# Mutating a minibinder against an endonuclease

Target, an endonuclease: MMSDNPIGADNQQESLSPEWVVGFVDGEGCFFVGVNRQPTMKVGWQVLPEFRVVQHQRDVALLEQLREFFGCGQITVNHGDRKELRIRGLKELSERVVPFFKANPLRTVKRSSFDCFAEVIRIMQRGDHLTSEGLTRIRELAGRMNRGSQNPQRPYAGSPT

Starting minibinder: DERISDEQQEMYRFSLDYFRDLVDMRAKRPGAGEARRQLREFGRAIDAGSAASAALSLRLQDFLIKLVQ

Structure prediction before any mutation:
Amino acid sequence: MMSDNPIGADNQQESLSPEWVVGFVDGEGCFFVGVNRQPTMKVGWQVLPEFRVVQHQRDVALLEQLREFFGCGQITVNHGDRKELRIRGLKELSERVVPFFKANPLRTVKRSSFDCFAEVIRIMQRGDHLTSEGLTRIRELAGRMNRGSQNPQRPYAGSPT
Amino acid sequence: DERISDEQQEMYRFSLDYFRDLVDMRAKRPGAGEARRQLREFGRAIDAGSAASAALSLRLQDFLIKLVQ
Repeated sequence: MMSDNPIGADNQQESLSPEWVVGFVDGEGCFFVGVNRQPTMKVGWQVLPEFRVVQHQRDVALLEQLREFFGCGQITVNHGDRKELRIRGLKELSERVVPFFKANPLRTVKRSSFDCFAEVIRIMQRGDHLTSEGLTRIRELAGRMNRGSQNPQRPYAGSPT
Repeated sequence: DERISDEQQEMYRFSLDYFRDLVDMRAKRPGAGEARRQLREFGRAIDAGSAASAALSLRLQDFLIKLVQ
């Protein structure tokens, strides 16, 4: 059904199915909401939602397939010999990531983390993260995501290995 | 002539991208043109590493709060 694009640079082995992606993200995906101090935000904090998949660099082809599947994201060094696909734009998350997992629900405890993540995205789409009330709701949602831990927190990617 | 750090510049670029998405979702509203003008001014200040980035961010946020109502 889907056309073969790009024609002259086809470097994928096989198209990923929605069911495979759901199962894979249940095991390997991470929904993250950062709330970082930022004095030049009126509320004092910047909300940074992000969907991540981390793999050993030998499996970077899978990260490329996932990027093609969602139609967005960046592949960067994670730490050491690991790479990550990272999707963190509000438009990309709201138009690509959130709708996919709403239509194709996760099956593990990660489903509840996704539900919180999706609500954070909705708050941000309304612009409510620019207000103290919306920020308070986002902090509550982020806290609930941490209690359902998907991947343990690790140092941010500002430090190369 | 004051400059912002590379880390601040990166954080401002995240803010700019999110602000742009809010404006794009409201492209037909009155005020969207002014919001886009402010986005461009903020982006230029960020690219220059200018300390004006902070004031431009705060001004844009005040405008965006009204626009998203």

All structures and effects on binding described here are computed by a model, not measured.

## Y18Q

Y18, on the binder's first helix, lies against target P49, L90 and M124 and hydrogen bonds to the backbone of R88. With glutamine here, the modelled interface improves greatly, and the variant becomes the reference.

Q18 gives up those contacts and hydrogen bonds to the backbone of V47 in a target strand, while binder M25 gains contact with target K91. A slim amide probably suits this exposed strand backbone better than a bulky ring.

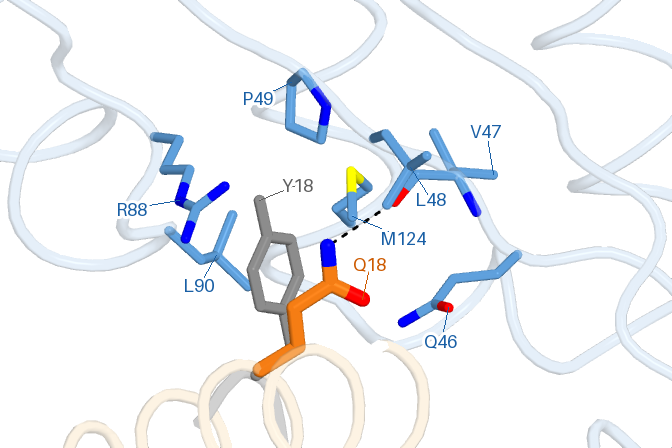
Y18Q near target V47, P49, R88, L90 and M124, with the old side chain gray, the new one orange and target residues blue. In every panel, a dashed line is a polar contact in that particular model; the text goes by what most predictions agree on, which may be fewer bonds.

## L64H+V68L

On the binder's third helix, L64 grazes target L130 and V68 rests on target R126. The double variant ranks far worse and is dropped.

H64 still only grazes L130, and L68 extends to G127. Binder F19 trades target M41 for L130, and binder S57 loses its hydrogen bond to target T40. The packing may be rearranged, but neither mutation can be blamed separately.

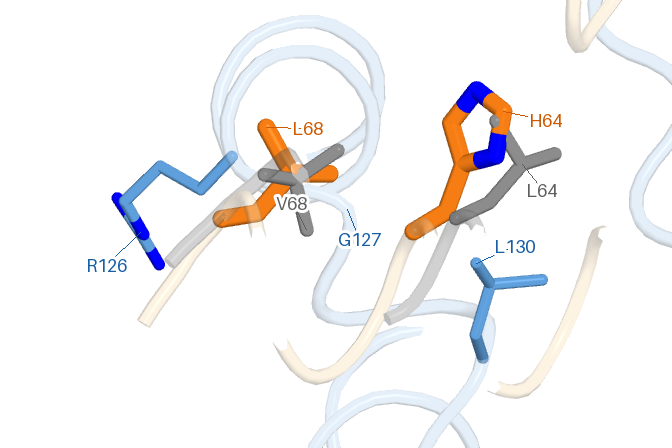
L64H+V68L beside target R126, G127 and L130.

## E10K

E10, on the binder's first helix, has no lasting contact with the target. Reversing its charge leaves predicted affinity about the same, so glutamate stays. K10 finds no steady partner either, which probably explains the indifference.

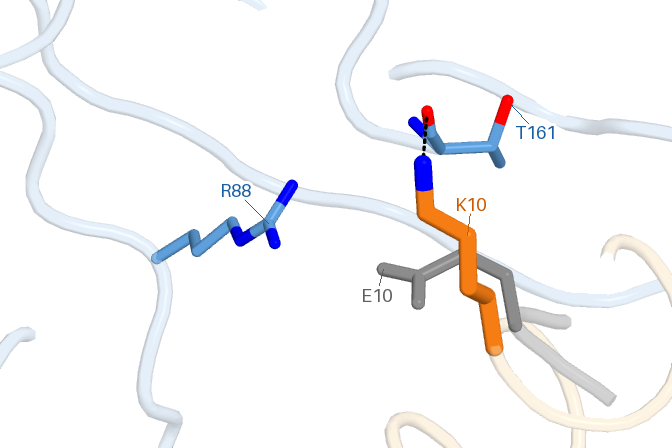
E10K with target R88 and T161.

## R26L

Binder R26, farther along the first helix, hydrogen bonds to the backbone of target Q125. Leucine is disfavored by the calculation and is not kept.

L26 cannot donate that bond and only brushes Q125. Binder L22 also loses contact with target L90, and binder S57 its bond to T40, so the cost may come partly from changes elsewhere.

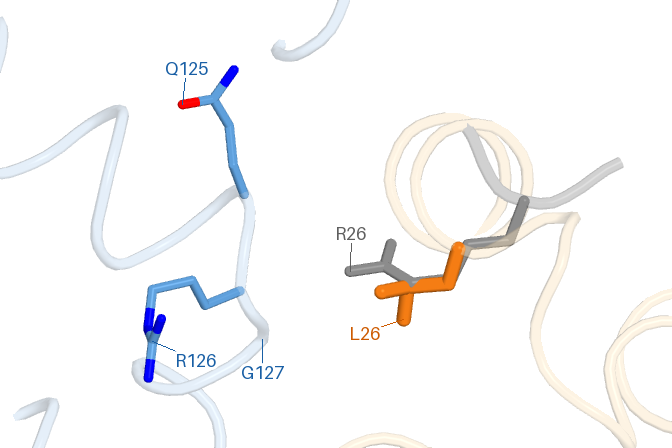
R26L beside target Q125, R126 and G127.

## Y12D

Y12, on the binder's first helix, leans on T40 in a target loop. Predicted affinity rises with aspartate, making Y18Q+Y12D the reference.

D12 hydrogen bonds to both Q38 and T40, and binder Q8 and S15 now bond to Q38 too. A short carboxylate can accept bonds from the loop's amide and hydroxyl groups, and it seems to organize a polar network where the ring offered only surface contact.

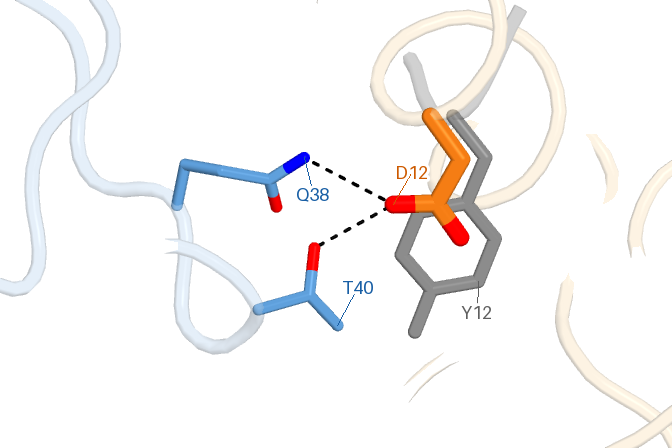
Y12D with target Q38 and T40.

## Q8D+L58D

Binder Q8 hydrogen bonds to target Q38 and touches P39, while L58, on the third helix, lies along target K42. Together the aspartates are predicted to be severely damaging, and the reference stands.

The model cannot place this variant reliably, so its contacts are unknown. Shortening Q8 or adding negative charge near D12 could disturb the polar network, but the mutations' effects cannot be separated.

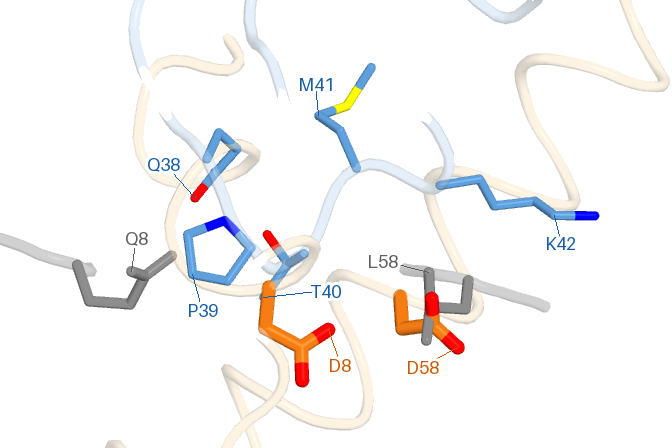
Q8D+L58D overlaid on the reference pose near target Q38 to K42.

## Q61M

Q61, on the binder's third helix, hydrogen bonds to the backbone of target T40 and K42 and nestles against M41 and K42. The modelled interface deteriorates sharply with methionine, so glutamine is retained.

M61 still touches M41 and K42 and even reaches L130, but the hydrogen bonds are gone. Extra nonpolar contact apparently cannot replace an amide that satisfies the loop's backbone.

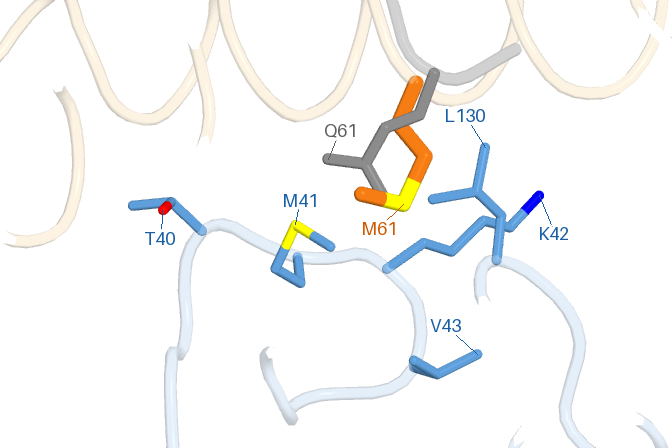
Q61M among target T40, M41, K42, V43 and L130.

## L58A

Binder L58 contacts target K42. Trimming it to alanine is predicted to be tolerated, with no clear gain, and the reference is unchanged. A58 still reaches K42, suggesting that most of the leucine side chain is dispensable.

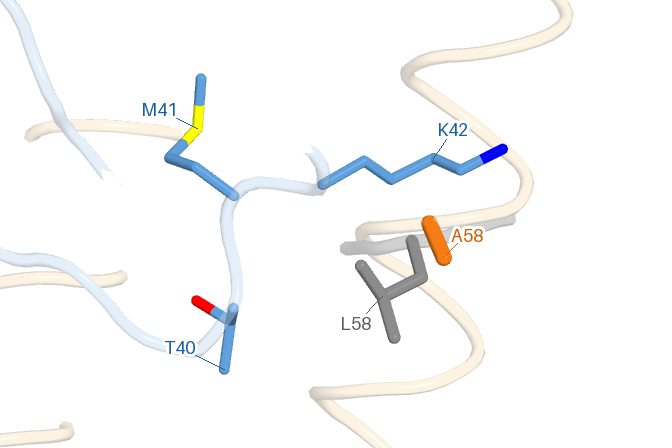
L58A beside target T40, M41 and K42.

## R26D+I65L

Binder R26 bonds to the backbone of target Q125, and I65, on the third helix, touches target L130. The pair ranks level with the reference and is not adopted.

D26 has no stable partner, while L65 keeps the L130 contact. Binder F14 gains contact with target Q46, and binder D24 with K91. These changes may offset the lost bond, or the bond may matter little; its loss alone need not explain R26L.

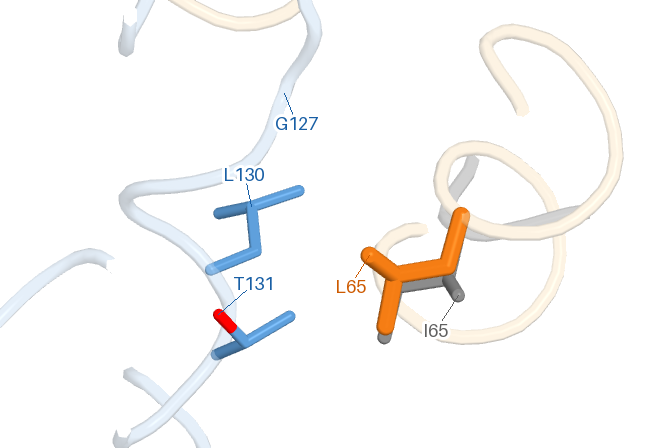
I65L, from R26D+I65L, near target G127, L130 and T131.

## S57V

S57, on the binder's third helix, hydrogen bonds to the backbone of target T40. With valine, predicted affinity falls, and serine stays.

V57 presses against T40 without bonding to it. Binder D12 and S15 lose their bonds to target Q38, and binder M25 its contact with K91. The larger side chain plausibly nudges the loop away from its polar partners.

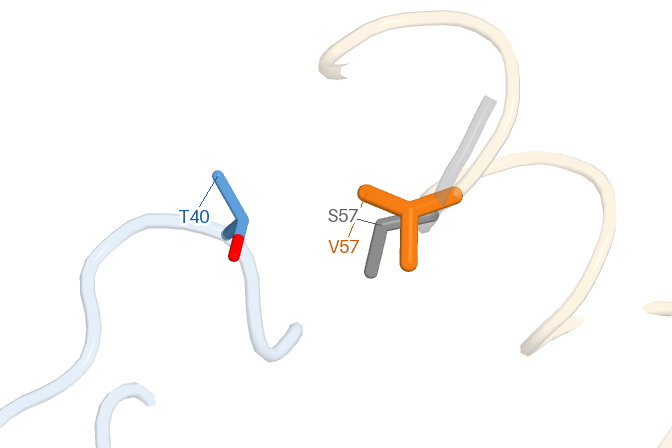
S57V beside target T40.

## V68Q

V68, near the binder's C terminus, rests on target R126. The calculation has no real preference between valine and glutamine, so the reference remains.

Q68 touches G127 and hydrogen bonds to D128, while binder R26 gains a bond to the R126 backbone. Bonds at this edge may do little more than replace those made with water.

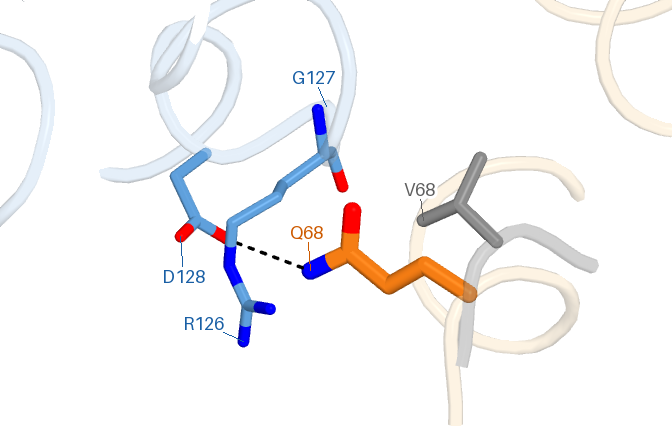
V68Q with target R126, G127 and D128.

## I65A

Binder I65 makes a nonpolar contact with target L130. The alanine variant ranks about the same and is not carried forward. A65 has no persistent target contact, so the interaction with L130 appears to contribute little.

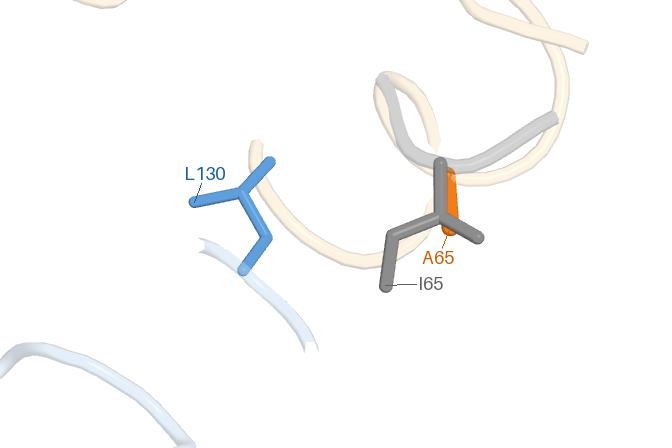
I65A opposite target L130.

## L58R

In the reference, binder L58 lies beside target K42. Arginine leaves the modelled interface essentially as good as before, and leucine stays.

R58 keeps the K42 contact and adds a hydrogen bond to the P39 backbone. With alanine also tolerated, this position seems fairly permissive about size.

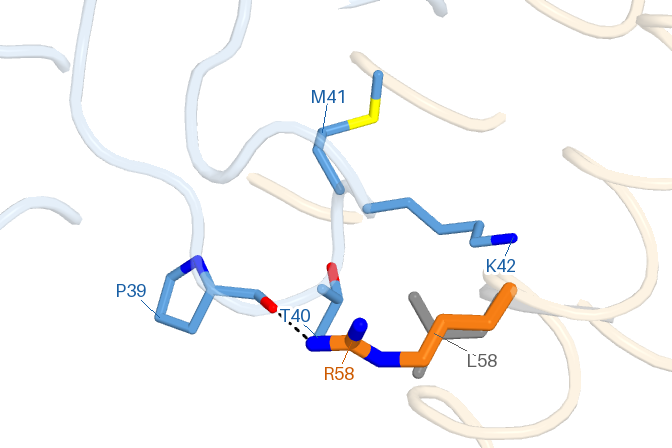
L58R near target P39, T40, M41 and K42.

## S57N

The hydroxyl of binder S57 bonds to the backbone of target T40. Asparagine ranks worse and is discarded.

N57 does hydrogen bond to T40, but the backbone bond is lost, and binder D12 and S15 again let go of Q38. Since both a polar and a nonpolar replacement disturb the same network, serine's small size is probably important.

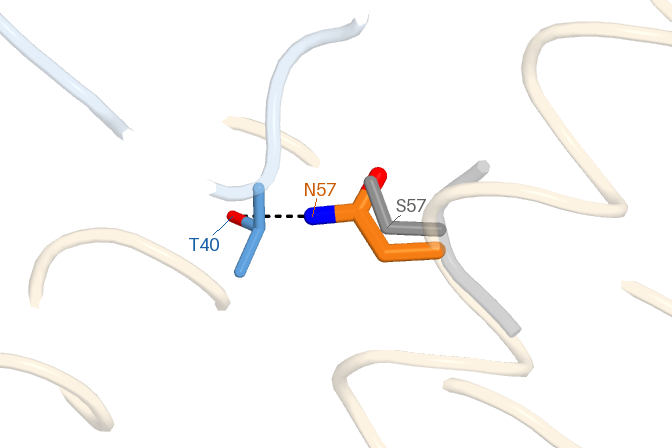
S57N next to target T40.

## L64I

Binder L64 makes only glancing contact with target L130. Predicted affinity holds steady with isoleucine, so the reference is kept. I64 sits more firmly against L130, and binder F14 picks up target Q46. As with I65A, changing the contact with L130 appears to matter little.

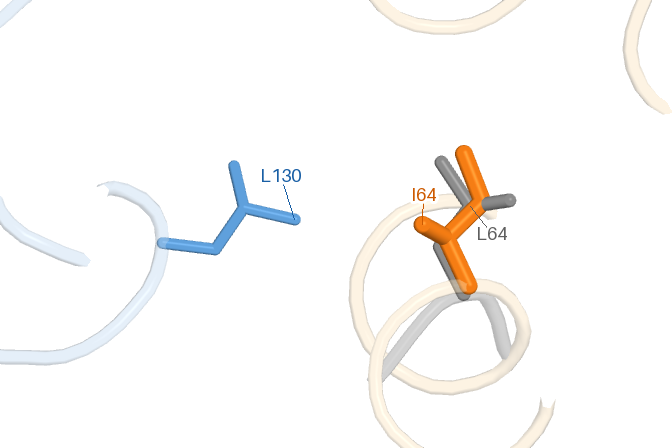
L64I beside target L130.

## M25L+R59E

M25, on the binder's first helix, lies against target L90 and K91, whereas R59, on the third, has no regular target partner. The combination is strongly disfavored by the calculation and is dropped.

No dependable binding arrangement emerges. Branched leucine might fit poorly where flexible methionine sat, or the charge reversal might unsettle the binder; this variant cannot distinguish the two.

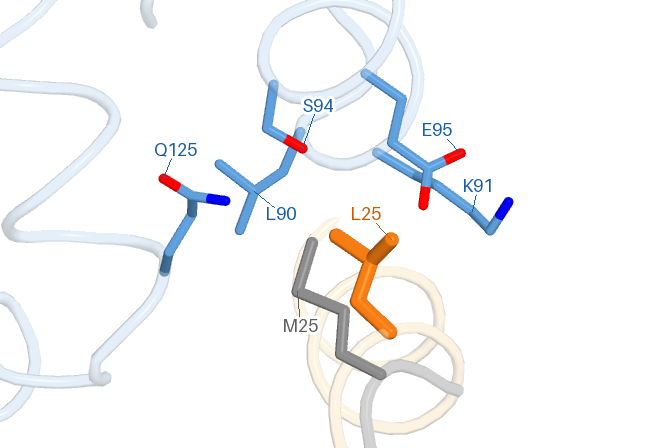
M25L, from M25L+R59E, overlaid on the reference pose near target L90, K91, S94, E95 and Q125.

## M25W

Here binder M25, the neighbor of target L90 and K91, is mutated alone. Predicted affinity falls steeply with tryptophan, and methionine is retained.

W25 touches L90 and Q125, but the binder shifts on the target. Binder L22 loses L90, and distant S15 loses its bond to target Q38. The space between these target helices probably suits a slender, flexible chain better than a rigid ring.

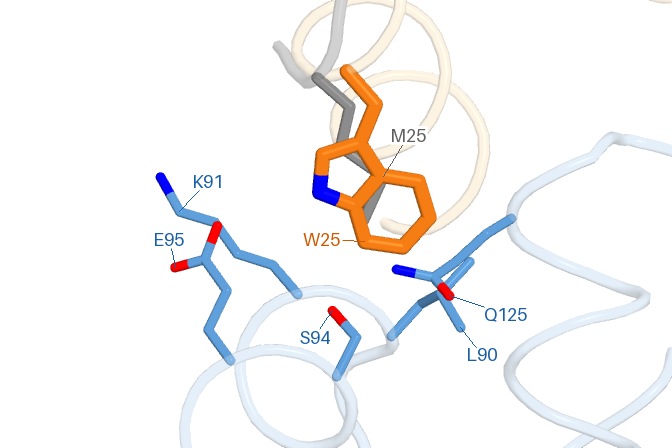
M25W among target L90, K91, S94, E95 and Q125.

## V68A

Binder V68 contacts target R126. Alanine is predicted to be neutral and is not adopted. A68 only skims R126; together with V68Q, this suggests that the contact adds little.

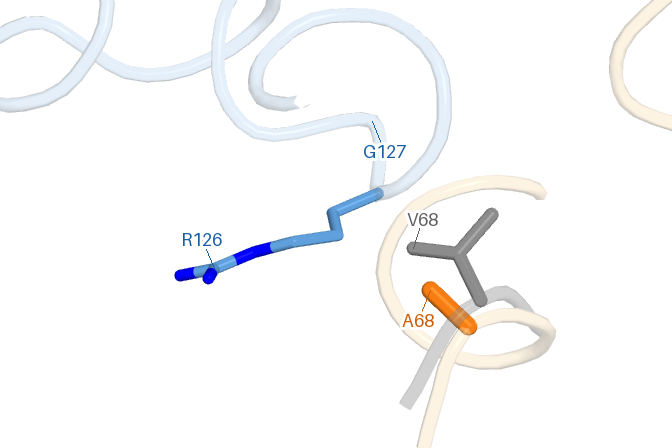
V68A near target R126 and G127.

## R26H+L67F

Binder R26 bonds to the backbone of target Q125, while L67, on the third helix, makes no sustained target contact. The pair is predicted to be advantageous and becomes the reference.

H26 preserves the Q125 bond, and F67 has no steady target partner either. Binder F14 gains target Q46 and binder D24 gains K91, while L22 loses L90. The same gains accompanied the neutral R26D+I65L, so the contacts do not clearly explain the improvement, and neither mutation can take sole credit.

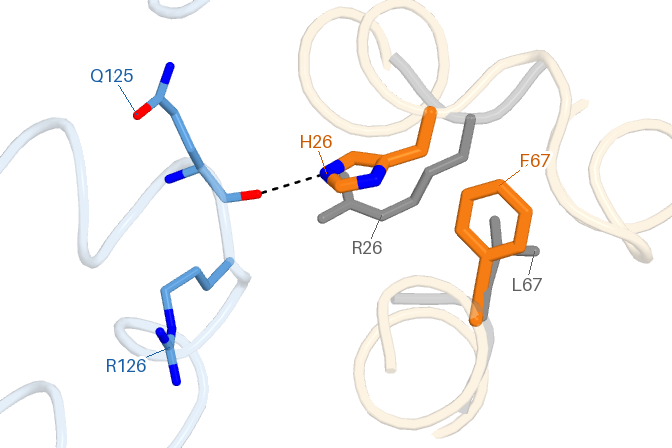
R26H+L67F with target Q125 and R126.

## The resulting design

The best design is Y12D+Y18Q+R26H+L67F. It ranks far better than the start, and its interface is predicted with confidence.

Final sequence: DERISDEQQEMDRFSLDQFRDLVDMHAKRPGAGEARRQLREFGRAIDAGSAASAALSLRLQDFLIKFVQ

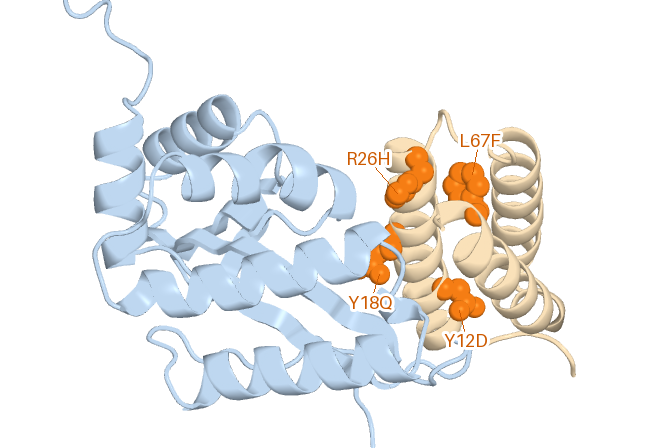
The final complex, with the target pale blue, the binder pale orange and the mutated side chains as orange spheres.

## What this target wants from a binder

The predictions favor precisely placed polar groups along the target's Q38 to K42 loop and the adjoining strand. At binder position 18 they favor glutamine, which in the final model bonds to Q46 and the V47 backbone. At position 12 they favor aspartate, which bonds to T40 and joins Q8 and S15 around Q38. On the third helix, a small serine at 57 and a glutamine amide at 61 satisfy the loop's backbone, while binder D62 forms a salt bridge with target K42.

Near the target's helices, the calculation prefers flexible methionine at 25, against L90, K91 and Q125. Histidine at 26, bonding to the Q125 backbone, is favored in combination with F67. Binder F14, F19, D21 and L22 also line the modelled interface, although their importance is untested. Positions 10, 58, 64, 65 and 68 tolerate the single mutations tried, without clear benefit.

The predictions argue against aromatic bulk at 12, 18 and 25, larger side chains at 57, and the nonpolar replacements R26L and Q61M. They also disfavor L64H+V68L, Q8D+L58D and M25L+R59E as pairs. Extra contacts around the rim bring little predicted gain, so the polar network at the loop and strand deserves priority.